# Design review: a nanobody against YhcF

The target was YhcF, a GntR-family DNA-binding transcriptional regulator from Actinomycetes.

Target sequence: MNEDAGPIFRQVAAEIENAIVDGSLAEESQAPSSNELAAFHRINPATAAKGLNQLVADGVLTKRRGVGMFVATGAREQLLKRRRGEFADQYVRPLMTEAQKLGISAGELAAMIDDWTNQR

Starting nanobody, numbered sequentially rather than by an antibody scheme: QVQLVESGGGLVQAGGSLRLSCVVSGSFWFLYSKGWYRQAPGKQRELVAAITRGGITKYVDSVKGRFTISKDNAKKTVYLQMNSLKPEDTADYFCNLTATSINRRSVWGQGTQVTVSS

Modelled complex:
């Protein structure tokens, strides 16, 4: 159980988003139902439903009345643009703040990044 | 609910190649990380290779450069290409699906025997 990663309904939503981003859940395909996700994860159906409804509110999923929820057309690109836009604040700003505290120069930081890129 | 069908094992001479396949049925393919494990007689089951939903791979050191894990999302199939086989690779090979992001879920195949003769 991974409750330290935030509320479970958020983890449900994040899991579906990650699958859309990595291509394993295709745009316009049907998402699992709240009951299916609840059974799979062994969680409360209301919690699974809350996660899926957040994705509908975000425009990542669409409801088709009487059928279920589907990945919205363009959802993958929308999610990628959002995550790229957040990248600087979530990752680069903390990185640069810590580098300044430790006295790591821009040249040293660039070398660290280059070393990482070449290790694959 | 989830079914695994493994194939591709057999007897092969050292230096040879085999390709293992694991076909997955069911609705939740995209939620699992996929992996191959092996177990030689009298030994504990060990990870051989894993691939995340996003395609990031991991290998045990003894097979790096010789084995390649891959997946086909459309066919819901995970593969293990095994090249330059050694007698030490002789084992039962098991397909495994694992989802751990919320609660741990793990599904095992029945295994396929690989025998590498010298």
């Amino acid at each position: 159980m991974n409750e330290d990663a935030g509320p479970i309904f958020r983890q449900v939503a994040a899991e579906i988003e990650n699958a859309i981003v990595d291509g394993s859940l295709a745009e316009e395909s049907q998402a699992p139902s709240s009951n299916e996700l609840a059974a799979f994860h062994r969680i409360n159906p209301a919690t699974a439903a809350k996660g899926l409804n957040q994705l509908v509110a975000d425009g990542v999923l669409t409801k088709r009345r009487g059928v279920g929820m589907f990945v919205a057309t363009g959802a993958r690109e929308q999610l990628l643009k959002r995550r790229r836009g957040e990248f600087a604040d979530q990752y680069v700003r903390p990185l640069m703040t810590e580098a300044q505290k430790l006295g790591i120069s821009a040249g040293e930081l660039a070398a660290m990044i280059d070393d990482w890129t070449n290790q694959r | 609910q989830v079914q695994l069908v493994e194939s591709g094992g057999g007897l092969v001479q050292a230096g040879g190649s085999l390709r293992l396949s694991c076909v997955v049925s069911g609705s939740f393919w995209f939620l699992y990380s996929k992996g191959w494990y092996r177990q030689a007689p009298g030994k504990q089951r060990e990870l051989v290779a894993a691939i995340t939903r996003g395609g990031i791979t991991k290998y045990v050191d003894s097979v790096k450069g010789r084995f390649t894990i891959s997946k086909d999302n459309a066919k819901k199939t995970v593969y293990l290409q095994m090249n330059s086989l050694k007698p030490e690779d002789t084992a039962d090979y098991f397909c495994n699906l694992t989802a751990t992001s919320i609660n741990r879920r793990s599904v095992w195949g029945q295994g396929t025997q690989v025998t590498v003769s010298s």

All structures and binding effects described here were predicted by computation, not measured in a laboratory.

## Trial 1: Arg53→Gly + Ala99→Leu + Asn103→Pro + Arg105→Lys

Binder Arg53 grazed target Glu15, Asn18 and Asp22, and Ala99 touched target Phe40. Binder Asn103 and Arg105 hydrogen-bonded to the target backbone at His41 and Phe40, respectively. Taken together, the mutations appeared to disfavor predicted binding strongly relative to the starting design. No reliable binding position emerged, and no single mutation could be blamed.

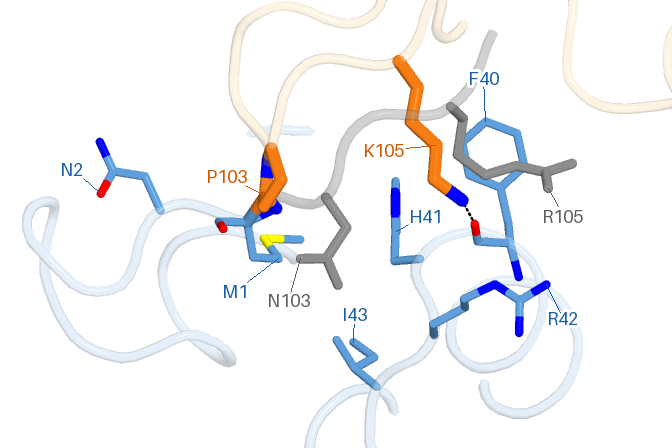
Arg105→Lys + Asn103→Pro near target Phe40, His41 and Arg42, with old side chains gray, new ones orange and target residues blue. Dashes in these pictures mark polar contacts in a single prediction; the discussion ignores those that don't recur across predictions.

## Trial 2: Asn103→Pro

In CDR3, Asn103 lay against target His41 and hydrogen-bonded to its backbone. Carrying proline there, the binder was predicted to attach less firmly than the starting design. Its placement was uncertain, but proline cannot donate a hydrogen bond and may also have constrained the loop unfavorably.

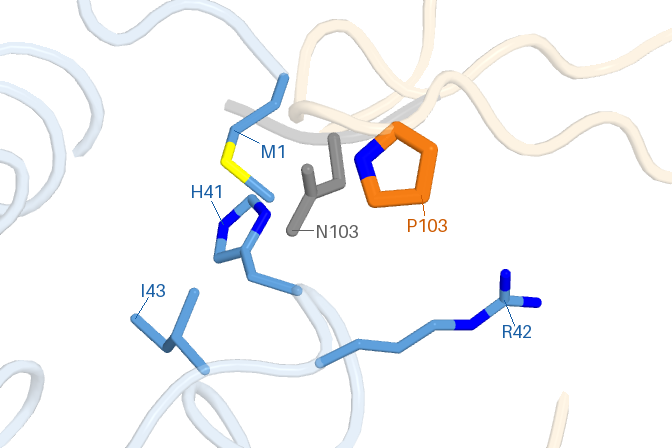
Asn103→Pro, overlaid on the earlier design's pose, near target His41, Arg42 and Ile43.

## Trial 3: Phe30→Leu + Tyr32→Asn + Asn103→Gly

In CDR1, Phe30 covered target Ile16, Ala19, Ser24, Leu25 and Pro32, and Tyr32 met target Phe40. Binder Asn103 held target His41. Introducing these mutations lowered predicted binding, and the complex could not be modelled with confidence. Removing two aromatic rings plausibly cost nonpolar packing, although the glycine may have contributed.

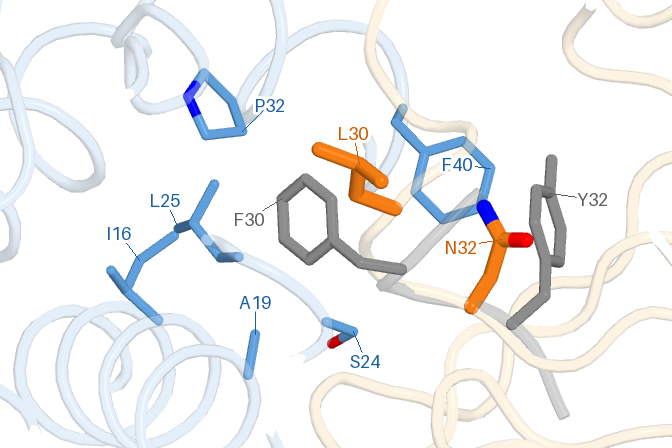
Phe30→Leu + Tyr32→Asn near target Ala19, Leu25, Pro32 and Phe40.

## Trial 4: Tyr32→Arg

Binder Tyr32 rested against the ring of target Phe40. The computed annotation for Tyr32→Arg was affinity-reducing. No dependable contacts could be assigned, but a flexible, charged side chain was probably a poor substitute for a ring at this site.

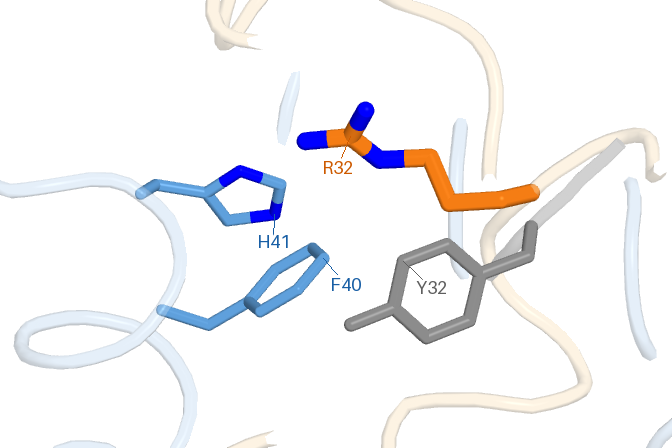
Tyr32→Arg beside target Phe40 and His41.

## Trial 5: Phe30→Ile + Arg53→His + Ile102→Asn

Binder Phe30 occupied the patch around target Leu25, Arg53 lay at the edge of the interface, and Ile102 contacted target Gln11, Val12 and His41. Once these mutations were made, the binder was predicted to bind far more loosely, with no clear docking arrangement. Weaker hydrophobic contact in CDR1 and CDR3 was one possible cause.

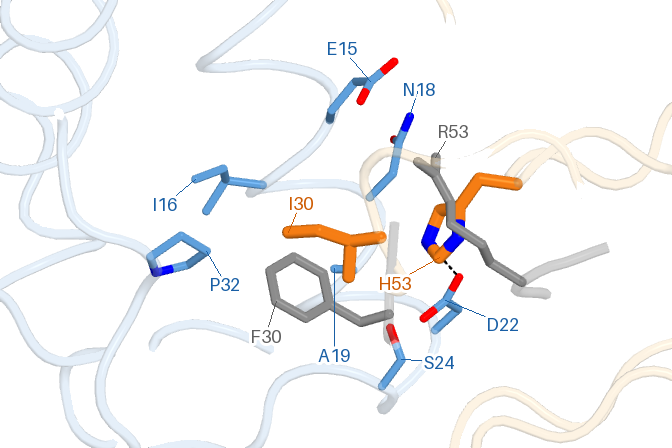
Phe30→Ile + Arg53→His near target Glu15, Ala19, Asp22 and Pro32.

## Trial 6: Arg105→Leu

Binder Arg105 lay along target Phe40 and hydrogen-bonded to its backbone, close to the like charge of target Arg42. Taken on its own, Arg105→Leu appeared to disfavor predicted binding, and the starting design remained the best design so far. The new geometry was uncertain, but losing a side-chain donor may have outweighed any relief from repulsion.

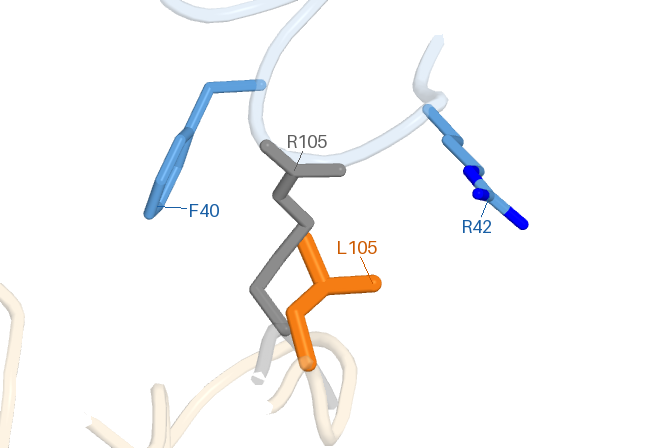
Arg105→Leu near target Phe40 and Arg42.

## Trial 7: Asn103→Ser

Binder Asn103 touched target His41 and bonded to its backbone. Carrying Asn103→Ser, the binder was predicted to attach more firmly, and it became the best design so far.

Ser103 still touched and hydrogen-bonded to His41. Elsewhere, binder Tyr32 gained a hydrogen bond to target Glu15, and Leu31 took over target Ile16 and Pro32 from Phe30, which also lost target Ala19. The shorter polar side chain may have let the loops settle better while preserving a bond that proline could not donate.

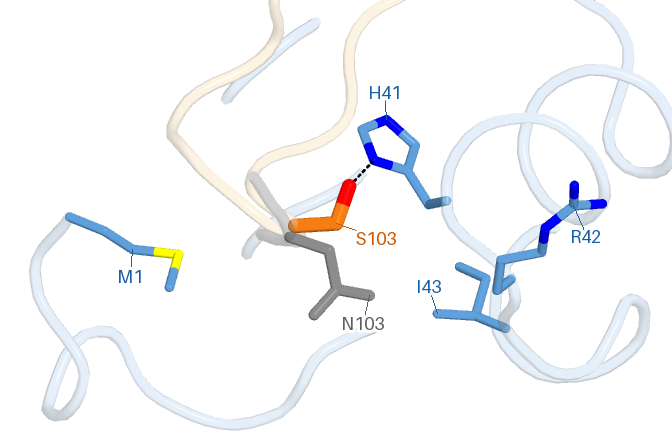
Asn103→Ser near target His41, Arg42 and Ile43.

## Trial 8: Tyr32→Met

Binder Tyr32 now hydrogen-bonded to target Glu15 and His41 and leaned on Glu15 and Phe40. Introducing methionine lowered predicted binding. Met32 kept only the Phe40 contact. Binder Leu31 traded target Pro32 for Glu15, and Arg53 lost target Ala19 and Ser24. Alongside the arginine result, this suggested that the site favored tyrosine's combination of ring and hydroxyl.

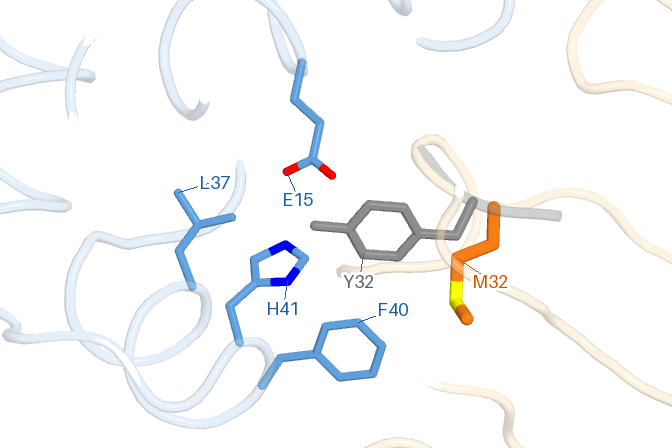
Tyr32→Met among target Glu15, Leu37, Phe40 and His41.

## Trial 9: Phe28→Tyr + Arg53→Val + Leu97→Phe + Ser103→Phe

Binder Phe28 nestled among target Pro32, Glu36, Leu37 and Phe40, and Arg53 formed a salt bridge with target Asp22. Binder Leu97 skimmed target Phe40, while Ser103 bonded to target His41. The computed annotation for this set was strongly affinity-reducing, and the binder could not be reliably placed. The new side chains could supply neither the salt bridge nor serine's hydrogen bond, and added bulk may have crowded the interface.

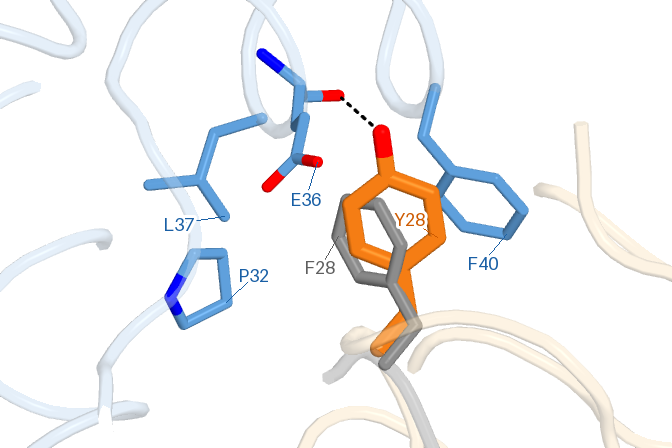
Phe28→Tyr among target Pro32, Glu36, Leu37 and Phe40.

## Trial 10: Arg105→Lys

Binder Arg105 stretched across target Phe40, His41 and Arg42. Once lysine replaced it, the binder was predicted to bind more loosely. Lys105 reached only Phe40, and the binder shifted. CDR1 gained contacts with target Glu15, Ala19 and Pro32 but lost others, including that of Phe28 with target Leu37. Arginine's broader tip probably covered this surface better in this design.

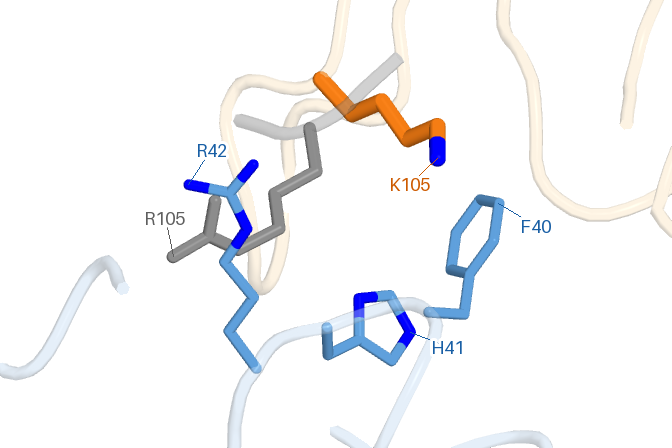
Arg105→Lys beside target Phe40, His41 and Arg42.

## Trial 11: Ala99→Tyr

In CDR3, Ala99 touched only target Phe40. Taken on its own, Ala99→Tyr appeared to favor predicted binding, and it joined Ser103 in the best design so far.

Tyr99 spanned target Glu15, Phe40 and His41. Binder Phe30 regained target Ala19 and Pro32, Leu31 moved from target Ile16 and Pro32 to Glu15, and Ser27 lost target Pro32. Tyrosine likely filled space that alanine had left open, with chemistry suited to both aromatic and polar neighbors.

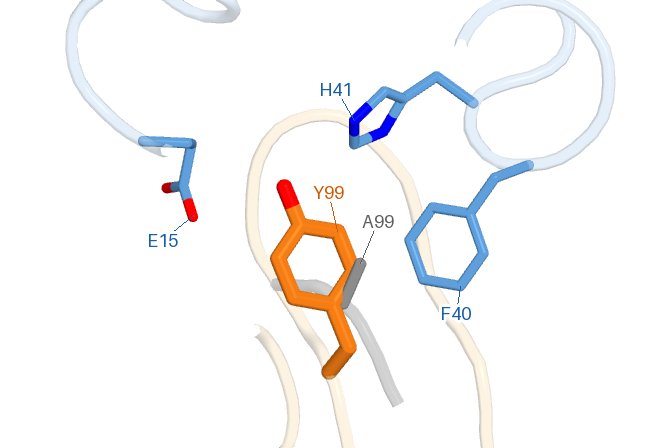
Ala99→Tyr beside target Glu15, Phe40 and His41.

## Trial 12: Phe30→Asn

Binder Phe30 sat against target Ala19, Ser24, Leu25 and Pro32, with a backbone hydrogen bond to Ser24. Carrying Phe30→Asn, the binder was predicted to attach far less firmly. No trustworthy complex emerged, but a small amide presumably could not cover this largely hydrophobic patch as the ring had.

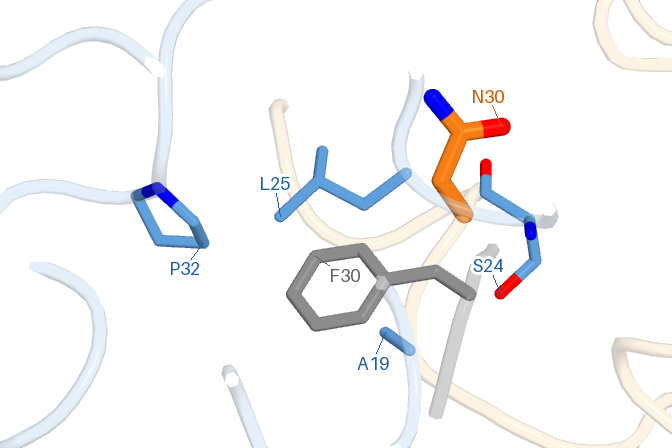
Phe30→Asn near target Ala19, Ser24, Leu25 and Pro32.

## Trial 13: Trp29→Phe + Arg105→Lys + Ser106→Glu

Binder Trp29 brushed target Ser24, Arg105 bonded to the target backbone at Ala39 and Phe40, and Ser106 made no lasting contact. Introducing these mutations raised predicted binding, and all three were carried forward.

Lys105 kept the packing and backbone bond at Phe40, still near target Arg42, while Phe29 and Glu106 did not consistently reach the target. Binder Ser27 gained a hydrogen bond to target Glu36, and Arg53 gained contact with target Ser24. The mutated residues' own contacts did not explain the gain. Since lysine alone had fared worse earlier, its effect may have depended on Tyr99 or been offset by the accompanying mutations.

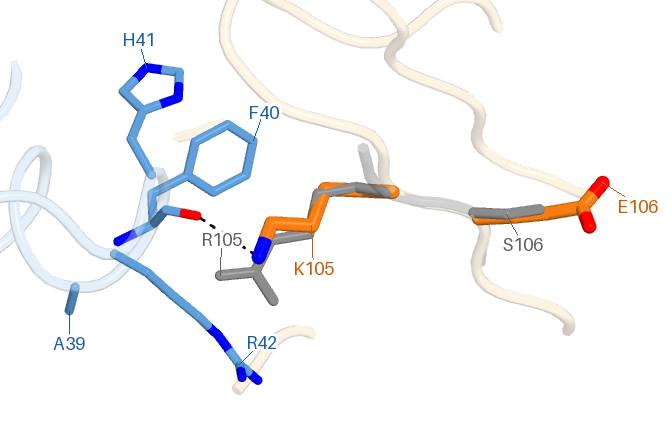
Arg105→Lys + Ser106→Glu with target Ala39, Phe40, His41 and Arg42.

## Trial 14: Arg104→Ser

In CDR3, Arg104 had no persistent contact with the target. The computed annotation for Arg104→Ser was roughly affinity-neutral, and the best design so far was unchanged. Serine did not engage the target either, which probably explained the tolerance.

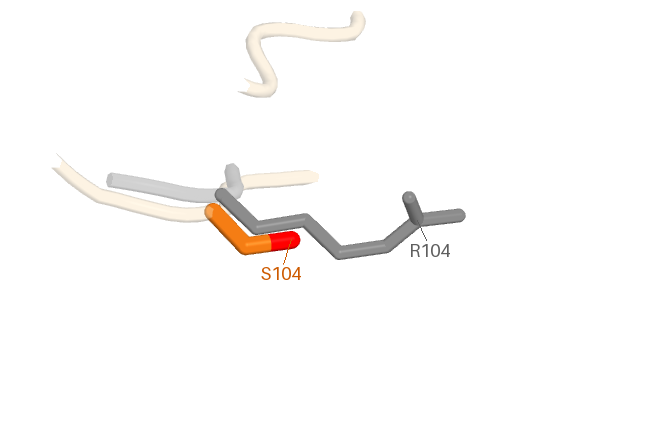
Arg104→Ser, with no target residue close enough to be drawn.

## Trial 15: Phe28→His + Arg53→Gly + Gly54→Arg

Binder Phe28 contacted target Pro32, Glu36, Leu37 and Phe40. In CDR2, Arg53 paired with target Asp22 and touched Ser24, while Gly54 only just reached Asp22. Once these mutations were made, the binder was predicted to bind far more loosely.

His28 lost Leu37, Gly53 lost the salt bridge, and Arg54 touched Asp22 without restoring it. Binder Tyr99 also lost its packing against target Glu15. Reduced hydrophobic contact and the missing charge pair could each have contributed.

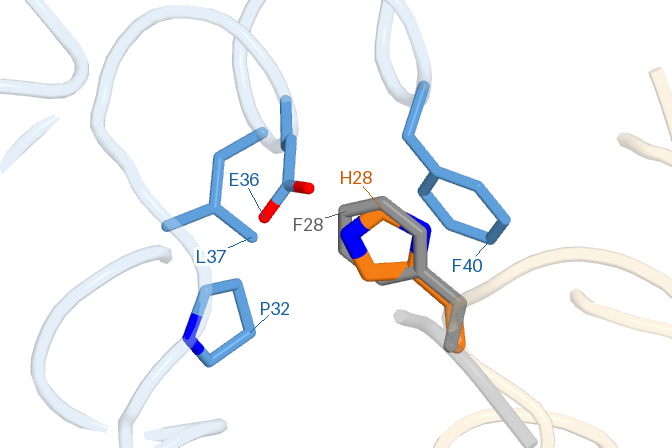
Phe28→His among target Pro32, Glu36, Leu37 and Phe40.

## Trial 16: Gly54→Leu + Ile56→Thr + Ser101→Gly + Arg104→Ser

Binder Gly54 and Ser101 made only glancing contact with target Asp22 and Glu15, respectively, and Ile56 and Arg104 had no stable target partners. Taken together, the mutations appeared to favor predicted binding, and all were kept.

Leu54 settled against Asp22, and binder Ser27 regained target Pro32. The other new residues made no sustained contact. Leucine's added surface may have helped, but only Arg104→Ser had been tested alone, with little effect.

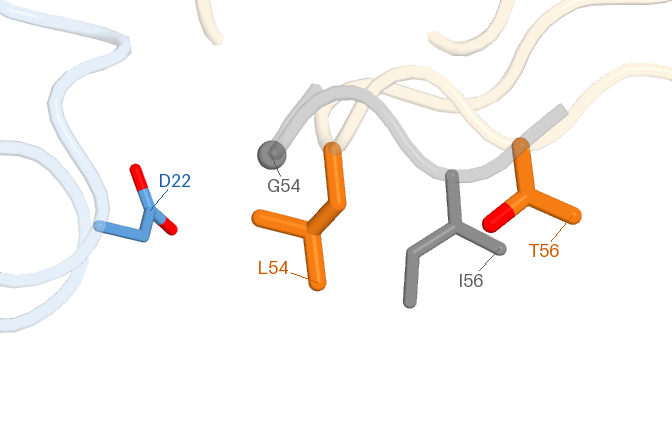
Gly54→Leu + Ile56→Thr with target Asp22.

## The final design

The best design overall came from trial 16 and was predicted to bind far better than the starting nanobody. It carried Trp29→Phe + Gly54→Leu + Ile56→Thr + Ala99→Tyr + Ser101→Gly + Asn103→Ser + Arg104→Ser + Arg105→Lys + Ser106→Glu, and its interface was modelled with confidence.

Final sequence: QVQLVESGGGLVQAGGSLRLSCVVSGSFFFLYSKGWYRQAPGKQRELVAAITRLGTTKYVDSVKGRFTISKDNAKKTVYLQMNSLKPEDTADYFCNLTYTGISSKEVWGQGTQVTVSS

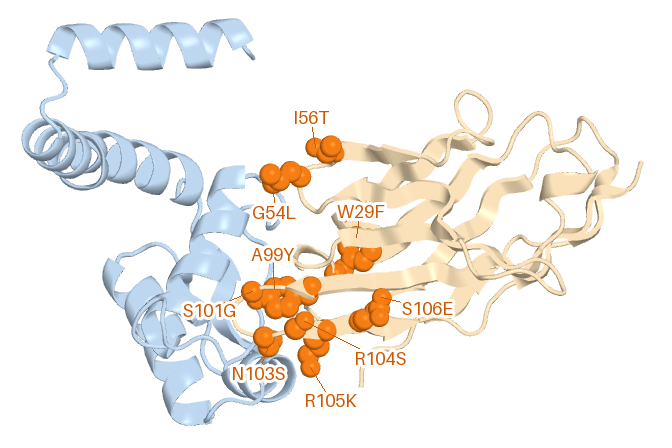
The whole final complex, with the target pale blue, the binder pale orange and side chains that differ from the start as orange spheres.

## What this target wants from a binder

The predictions favored aromatic and nonpolar side chains around target Phe40, supplied by binder Phe28, Leu31, Tyr32 and Tyr99, with Tyr99 also hydrogen-bonding to target Glu15. Binder Phe30 covered the neighboring patch at target Ala19, Leu25 and Pro32, and Ile102 covered target Gln11, Val12, Glu15 and His41. Single mutations supported the rings at positions 30, 32 and 99. The case for Phe28 and Ile102 rested on contacts and combined mutations, and Leu31 was never varied.

Around this core, the predictions favored a small hydrogen-bonding residue at binder position 103 for target His41, and a long donor at 105 for the Phe40 backbone, with the choice of arginine or lysine apparently depending on context. The best design also paired binder Arg53 and Leu54 with target Asp22, and binder Ser27 with target Glu36. Position 104 tolerated a change to serine.

The predictions argued against a small polar residue at binder position 30, arginine or methionine at 32, proline at 103 and leucine at 105. Every variant that replaced Arg53 was also predicted to bind far worse, although each carried other mutations too.